Substitutions in a nanobody directed at tRNA 2-thiouridine synthesizing protein B

The target was tRNA 2-thiouridine synthesizing protein B from Thiopseudomonas alkaliphila, and the binder was a 122-residue nanobody. All structures and outcomes reported here were computed with a structural model, and remain plausible predictions that no measurement has verified.

Target sequence: MNQNLPATLHVVATSPYSQQELALCLMAYAATDQLLLVGDAVYGLVQLSGVLSQIAHAGQLYALEEDLQARNIHLPAGVKAINYVGFVELSIQAQRVCTW

Starting nanobody: QVQLAESGGGLVQAGGSLRLSCAASGRNSNLDGAGWFRQAPGKERDFVAGILDSGTSAYYADSVKGRFTITRDNYKNTLYLQMDSLKPEDTAVYYCKGLRLIGGGYSIYEVWGQGTLVTVSS

Computed backbone of the complex, before any changes:
Amino acid sequence: MNQNLPATLHVVATSPYSQQELALCLMAYAATDQLLLVGDAVYGLVQLSGVLSQIAHAGQLYALEEDLQARNIHLPAGVKAINYVGFVELSIQAQRVCTW
Amino acid sequence: QVQLAESGGGLVQAGGSLRLSCAASGRNSNLDGAGWFRQAPGKERDFVAGILDSGTSAYYADSVKGRFTITRDNYKNTLYLQMDSLKPEDTAVYYCKGLRLIGGGYSIYEVWGQGTLVTVSS
């Protein structure tokens, strides 16, 4: 089994319904990257589709557990809920962290 | 603005040991997590070991597990990497990486040291 560490961890904090950051992130997203949704960006999971669904299927899509609970958003299949410990772990292991 | 300074690199025979240090200084030098990466010539920078601010959880790349130990002295604000049973394939520039979470936990600052060379001869 060939396992590679992610090249970039993308962190998006703004709602895709009011801001462009998630869309811009997805345009820059590489196959070896990982994506973490925090804050209002978790609203992108209400109707998971398109590139986000593909990232989730690849096991590369994360959401901050605290932010899901605060907004009463159900975790879709394929998306990984993590806490702040997990956030720091992902960030340490990534070659770079890009906050949108 | 936090700054990281690595030290402890050098030339060592295969089977030998080295200890790397990474001192954090400057404003906002409290880190939420820290780790070590290494880069051999012509290769991508690879993760080696990481440790959380809590100081009790450490994790390692498979290639170094059982041989390397990461520790952190929060009092001295210094990260250590003890490298035992060194092999020629461990030859690389080793970089210290630090992270701070700012702004309610969504803003990330990552900082890198300038690197320290470790050469393992056969």

Numbering runs sequentially along each chain, without an antibody scheme. The site centered on a helical stretch of the target bearing Y84, V85, F87, V88, E89, S91, I92 and Q93, which led through A94 and Q95 into a strand carrying R96, V97 and T99. Target V38, G39 and D67 formed a neighboring patch. The nanobody met this surface with CDR2, CDR3 and part of its framework. Each step changed the nanobody and was compared with the baseline, the best design up to that point.

1. S57->T, in CDR2, left the ranking essentially unchanged. Neither serine nor threonine kept a steady contact with the target, so the extra methyl group apparently had nothing to act on. The baseline was retained.

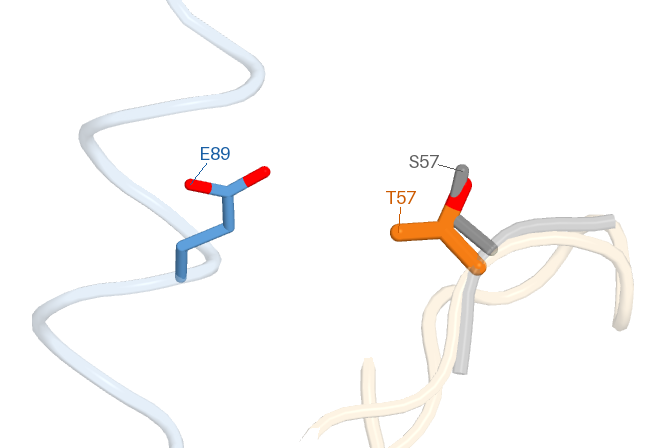
Nanobody S57->T near target E89, with the old side chain in gray, the new one in orange and target residues in blue. Only one of the repeated predictions is pictured each time, with dashes for its possible hydrogen bonds; the description keeps to bonds found in a majority of the models.

2. S107->Y, in CDR3, came out ahead in the prediction and became the baseline. The serine had no lasting contact, whereas the tyrosine lay against target T99, suggesting that the ring extended the interface along the strand. Nanobody I108 also gained target S91, although L101 lost V88.

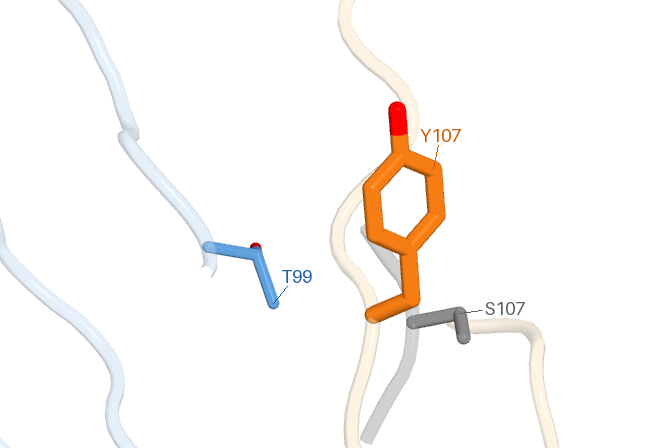
S107->Y beside target T99.

3. Y59->L + L99->F + E110->L ranked far worse and was discarded. In the baseline, Y59 of CDR2 hydrogen-bonded to target E89, while in CDR3 L99 rested on target S91 and I92 and E110 hydrogen-bonded to the backbone of V97. The variant could not be placed with confidence, and the loss could not be assigned to any one substitution.

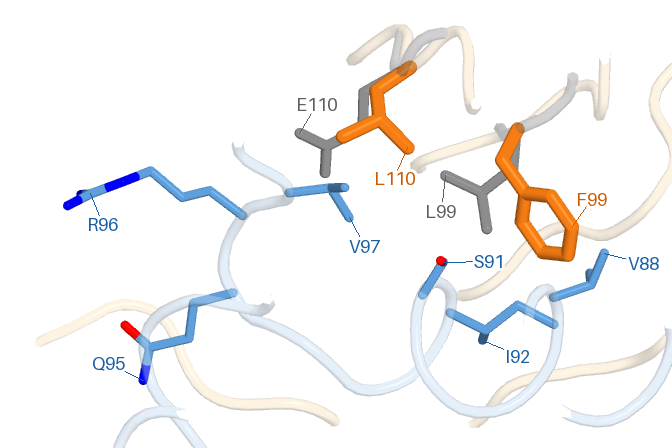
L99->F + E110->L laid onto the earlier pose, with target V88, S91, I92, Q95, R96 and V97.

4. G50->L + K97->Y was less likely to bind, by the model, and was dropped. K97 of CDR3 had hydrogen-bonded to the backbone of target S91, I92 and A94, where the end of a helix suits a positively charged amine. The variant took a different pose, with Y97 against target V88 and L50 of CDR2 against V85. Losing the lysine anchor, or adding bulk where glycine had grazed target I92, may have displaced it.

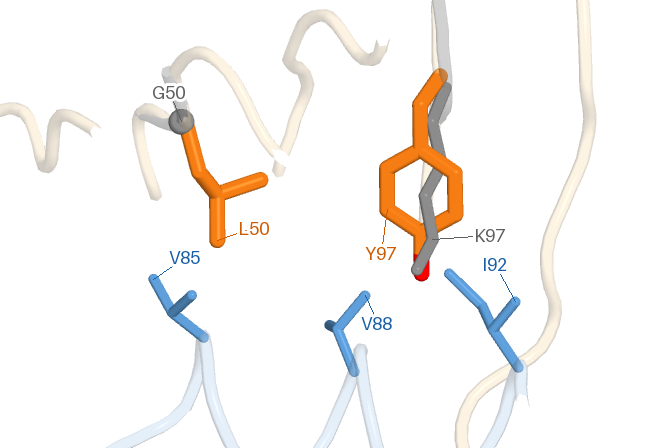
G50->L + K97->Y with target V85, V88 and I92, the old binder laid onto the new pose.

5. Y59->F + I108->V was predicted to stabilize the complex greatly and became the baseline. Position 59 gave up its hydrogen bond to target E89, but the ring now contacted I92 and Q93 as well as E89. The smaller V108 in CDR3 kept target F87 and V97 and formed a backbone hydrogen bond to T99. Nanobody F37 and K97 also settled against target I92. The pair seemed to permit a closer fit, though their shares could not be separated.

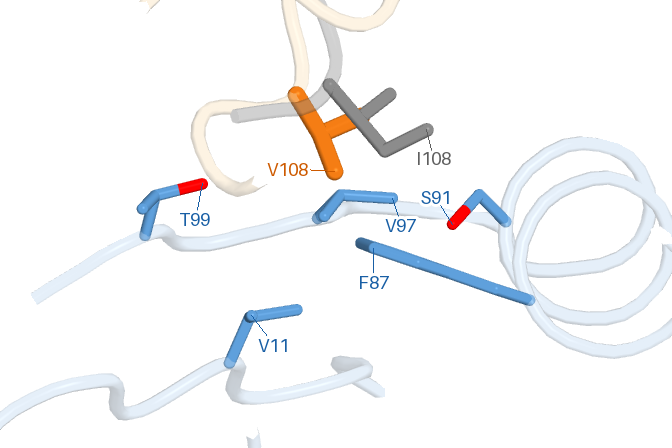
I108->V among target V11, F87, S91, V97 and T99.

6. D32->G + G105->D + Y107->M came out behind in the prediction, leaving the baseline in place. Methionine only brushed target T99, where the tyrosine had rested, and the backbone hydrogen bond from nanobody V108 to T99 disappeared. Positions 32 (CDR1) and 105 (CDR3) lost their faint contacts with the helix. Removing the ring was a plausible cause, in keeping with step 2, but was not isolated.

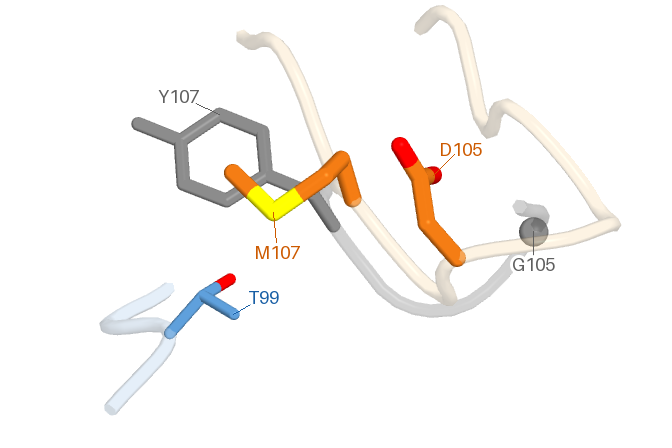
G105->D + Y107->M near target T99.

7. L99->Q + L101->M + V108->L ranked far worse and was rejected. These CDR3 residues had supplied much of the hydrophobic interface: L99 met target V88, S91 and I92, L101 met Y84, F87 and V88, and V108 met F87 and V97. No reliable pose emerged, perhaps because a polar amide and longer side chains fitted this surface poorly.

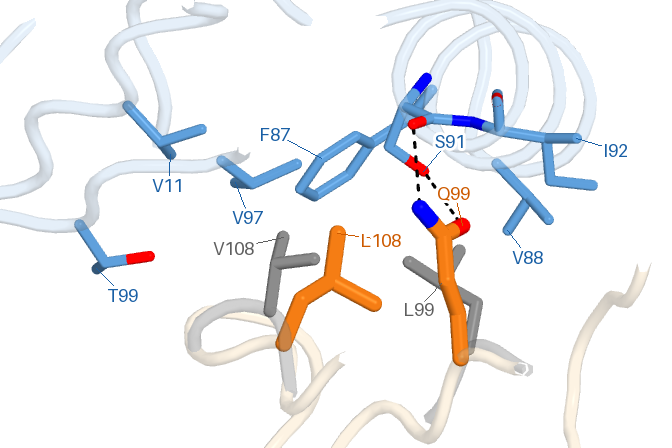
L99->Q + V108->L with target V11, F87, V88, S91, I92, V97 and T99.

8. With L99->F alone, the nanobody was far less likely to bind, by the model, and the baseline stood. Leucine had nestled against target V88, S91 and I92, while the phenylalanine variant found no dependable placement. The ring was probably too large for that space, which could also have sufficed to explain step 3.

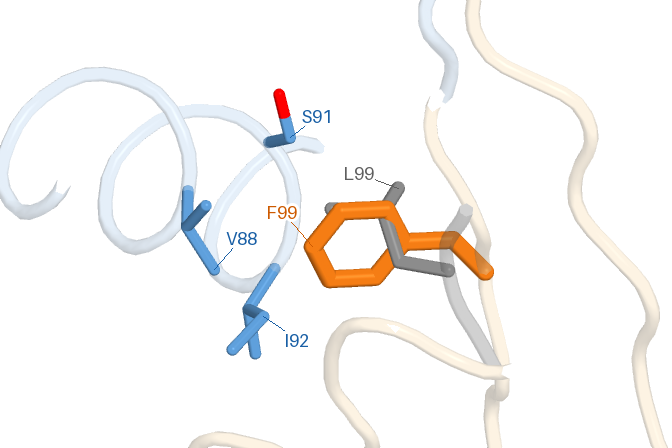
L99->F with target V88, S91 and I92.

9. S29->T made no appreciable difference to the prediction and was not adopted. This CDR1 position had no steady target contact with either side chain.

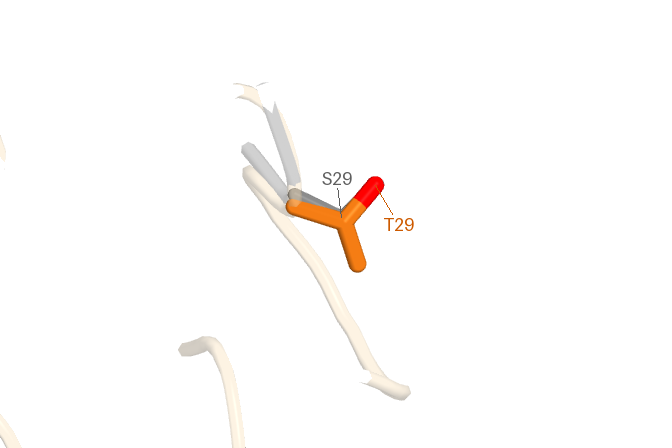
S29->T, with no target residue close enough to be drawn.

10. L31->F + A34->M + F59->Y was predicted to destabilize the complex and was set aside. In CDR1, position 31 stayed off the target and position 34 still only grazed target I92. Tyrosine 59 recovered its hydrogen bond to target E89 but lost I92 and Q93, and framework R45 lost its backbone hydrogen bond to Q95. Together with step 5, this suggested that broader ring contact was worth more than the hydroxyl, although neither step changed position 59 alone.

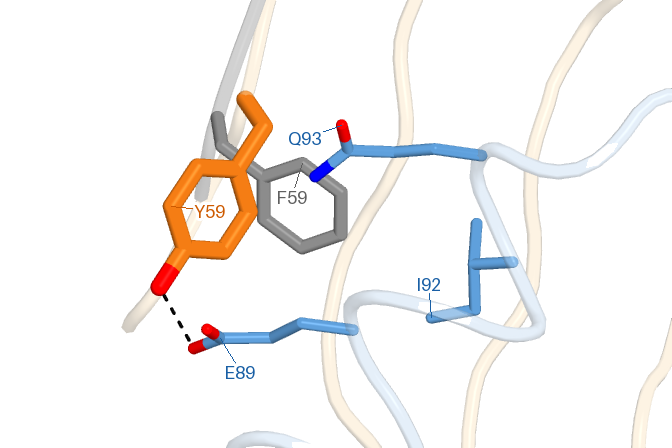
F59->Y beside target E89, I92 and Q93.

11. D53->R ranked level with the baseline, which was kept. Neither side chain at this CDR2 position engaged the target steadily, which probably explained why even a charge reversal mattered so little.

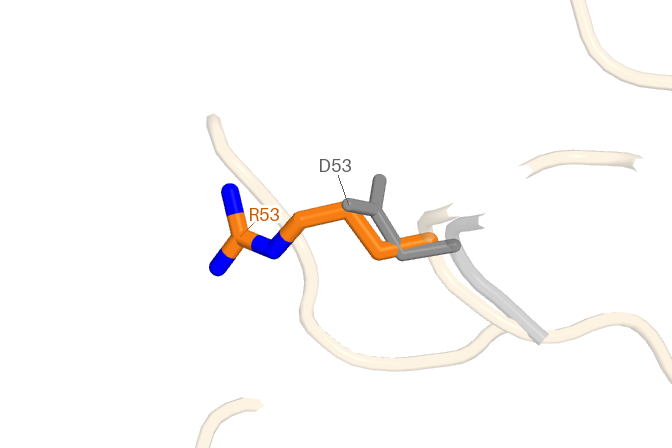
D53->R, with no target residue within drawing range.

12. S57->N also left the prediction about where it was and was not carried forward. Serine had skimmed target E89, and asparagine skimmed both V85 and E89. As in step 1, the position appeared too peripheral for a small polar replacement to matter.

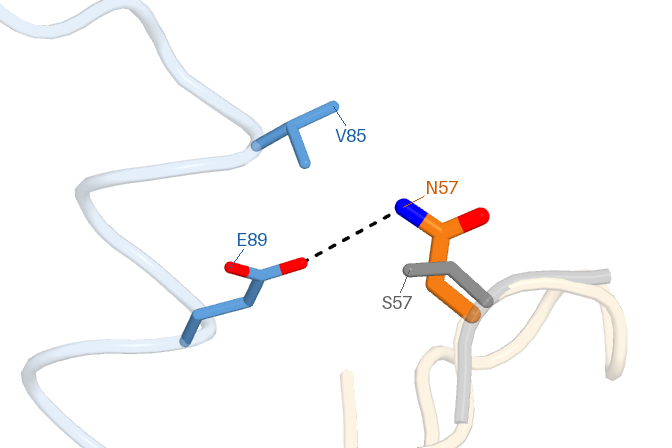
S57->N near target V85 and E89.

13. L52->G + D53->R + L99->I ranked better and became the baseline. Glycine gave up the contacts of L52 with target V85 and E89 and only brushed V88, but nanobody T56 now reached V85, and E110 regained target R96. Isoleucine 99 kept target V88 and S91 while releasing I92. Since R53 still made no steady contact and had been neutral alone, the gain probably came from a resettled CDR2, the reshaped side chain at 99, or both.

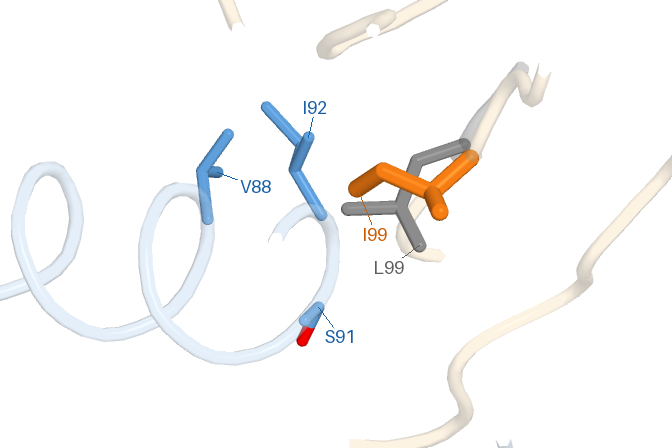
L99->I with target V88, S91 and I92.

14. Y106->F, in CDR3, came out behind in the prediction and was not kept. The ring still lay against target A13, V38 and G39, but without the hydroxyl it lost its hydrogen bonds to D67 and the G39 backbone. Unlike position 59, this position seemed to need the polar tip of tyrosine.

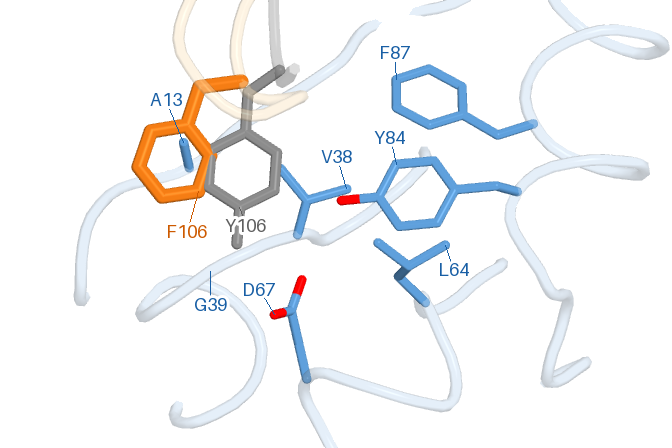
Y106->F among target A13, V38, G39, L64, D67, Y84 and F87.

15. I99->S + G105->E was predicted to destabilize the complex severely, so the baseline held. Serine contacted target I92 in place of V88 and S91, and glutamate lost the backbone hydrogen bond that G105 had made to Y84. The bond from nanobody V108 to target T99 vanished too. Reduced hydrophobic cover, a disturbed CDR3 backbone, or both could have been responsible.

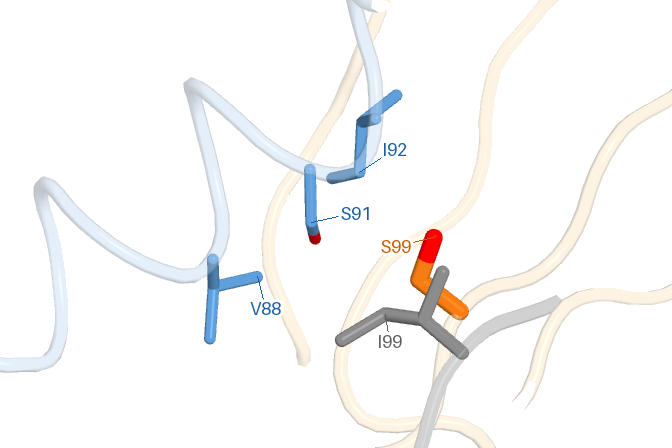
I99->S with target V88, S91 and I92.

16. G33->V, in CDR1, ranked far worse and was discarded. Valine pressed against target V88 and I92, which glycine had only skimmed, but nanobody I99 lost V88 and T56 lost V85. The added bulk apparently acted as a wedge, making new contacts at the expense of established ones.

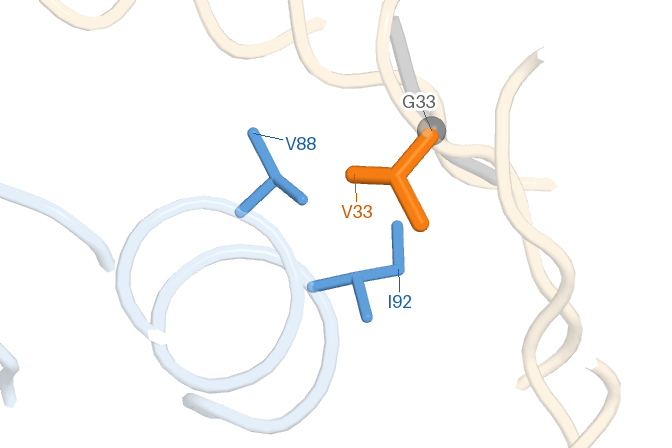
G33->V beside target V88 and I92.

The best design was that of step 13, carrying L52->G + D53->R + Y59->F + L99->I + S107->Y + I108->V. It ranked far better than the start, and its interface was predicted with confidence.

Final nanobody: QVQLAESGGGLVQAGGSLRLSCAASGRNSNLDGAGWFRQAPGKERDFVAGIGRSGTSAFYADSVKGRFTITRDNYKNTLYLQMDSLKPEDTAVYYCKGIRLIGGGYYVYEVWGQGTLVTVSS

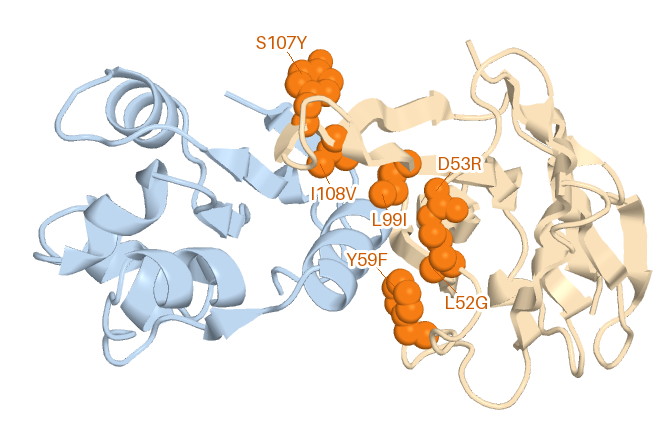
The whole final complex, with the target in pale blue, the binder in pale orange and the side chains that differ from the start as orange spheres.

The predictions favored a binder that covered the target helix with closely fitted hydrophobic side chains: leucine or isoleucine at 99 against V88 and S91, L101 and V108 around F87, and phenylalanines at 37, 47 and 59 toward I92 and Q93. Polar anchors surrounded this core. Binder K97 held the backbone at the helix end, E110 and V108 bonded to the strand at target V97 and T99, and the Y106 hydroxyl reached target G39 and D67. Tyrosine at binder position 107 was preferred to serine beside the strand.

The clearest changes to avoid, according to the model, were added bulk at binder position 33, an aromatic ring at 99 and removal of the hydroxyl at 106. Polar residues at 99, acidic residues in place of G105 and replacement of K97 also fared poorly, though only in combination with other substitutions. Binder positions 29, 53 and 57 were indifferent to the substitutions tried.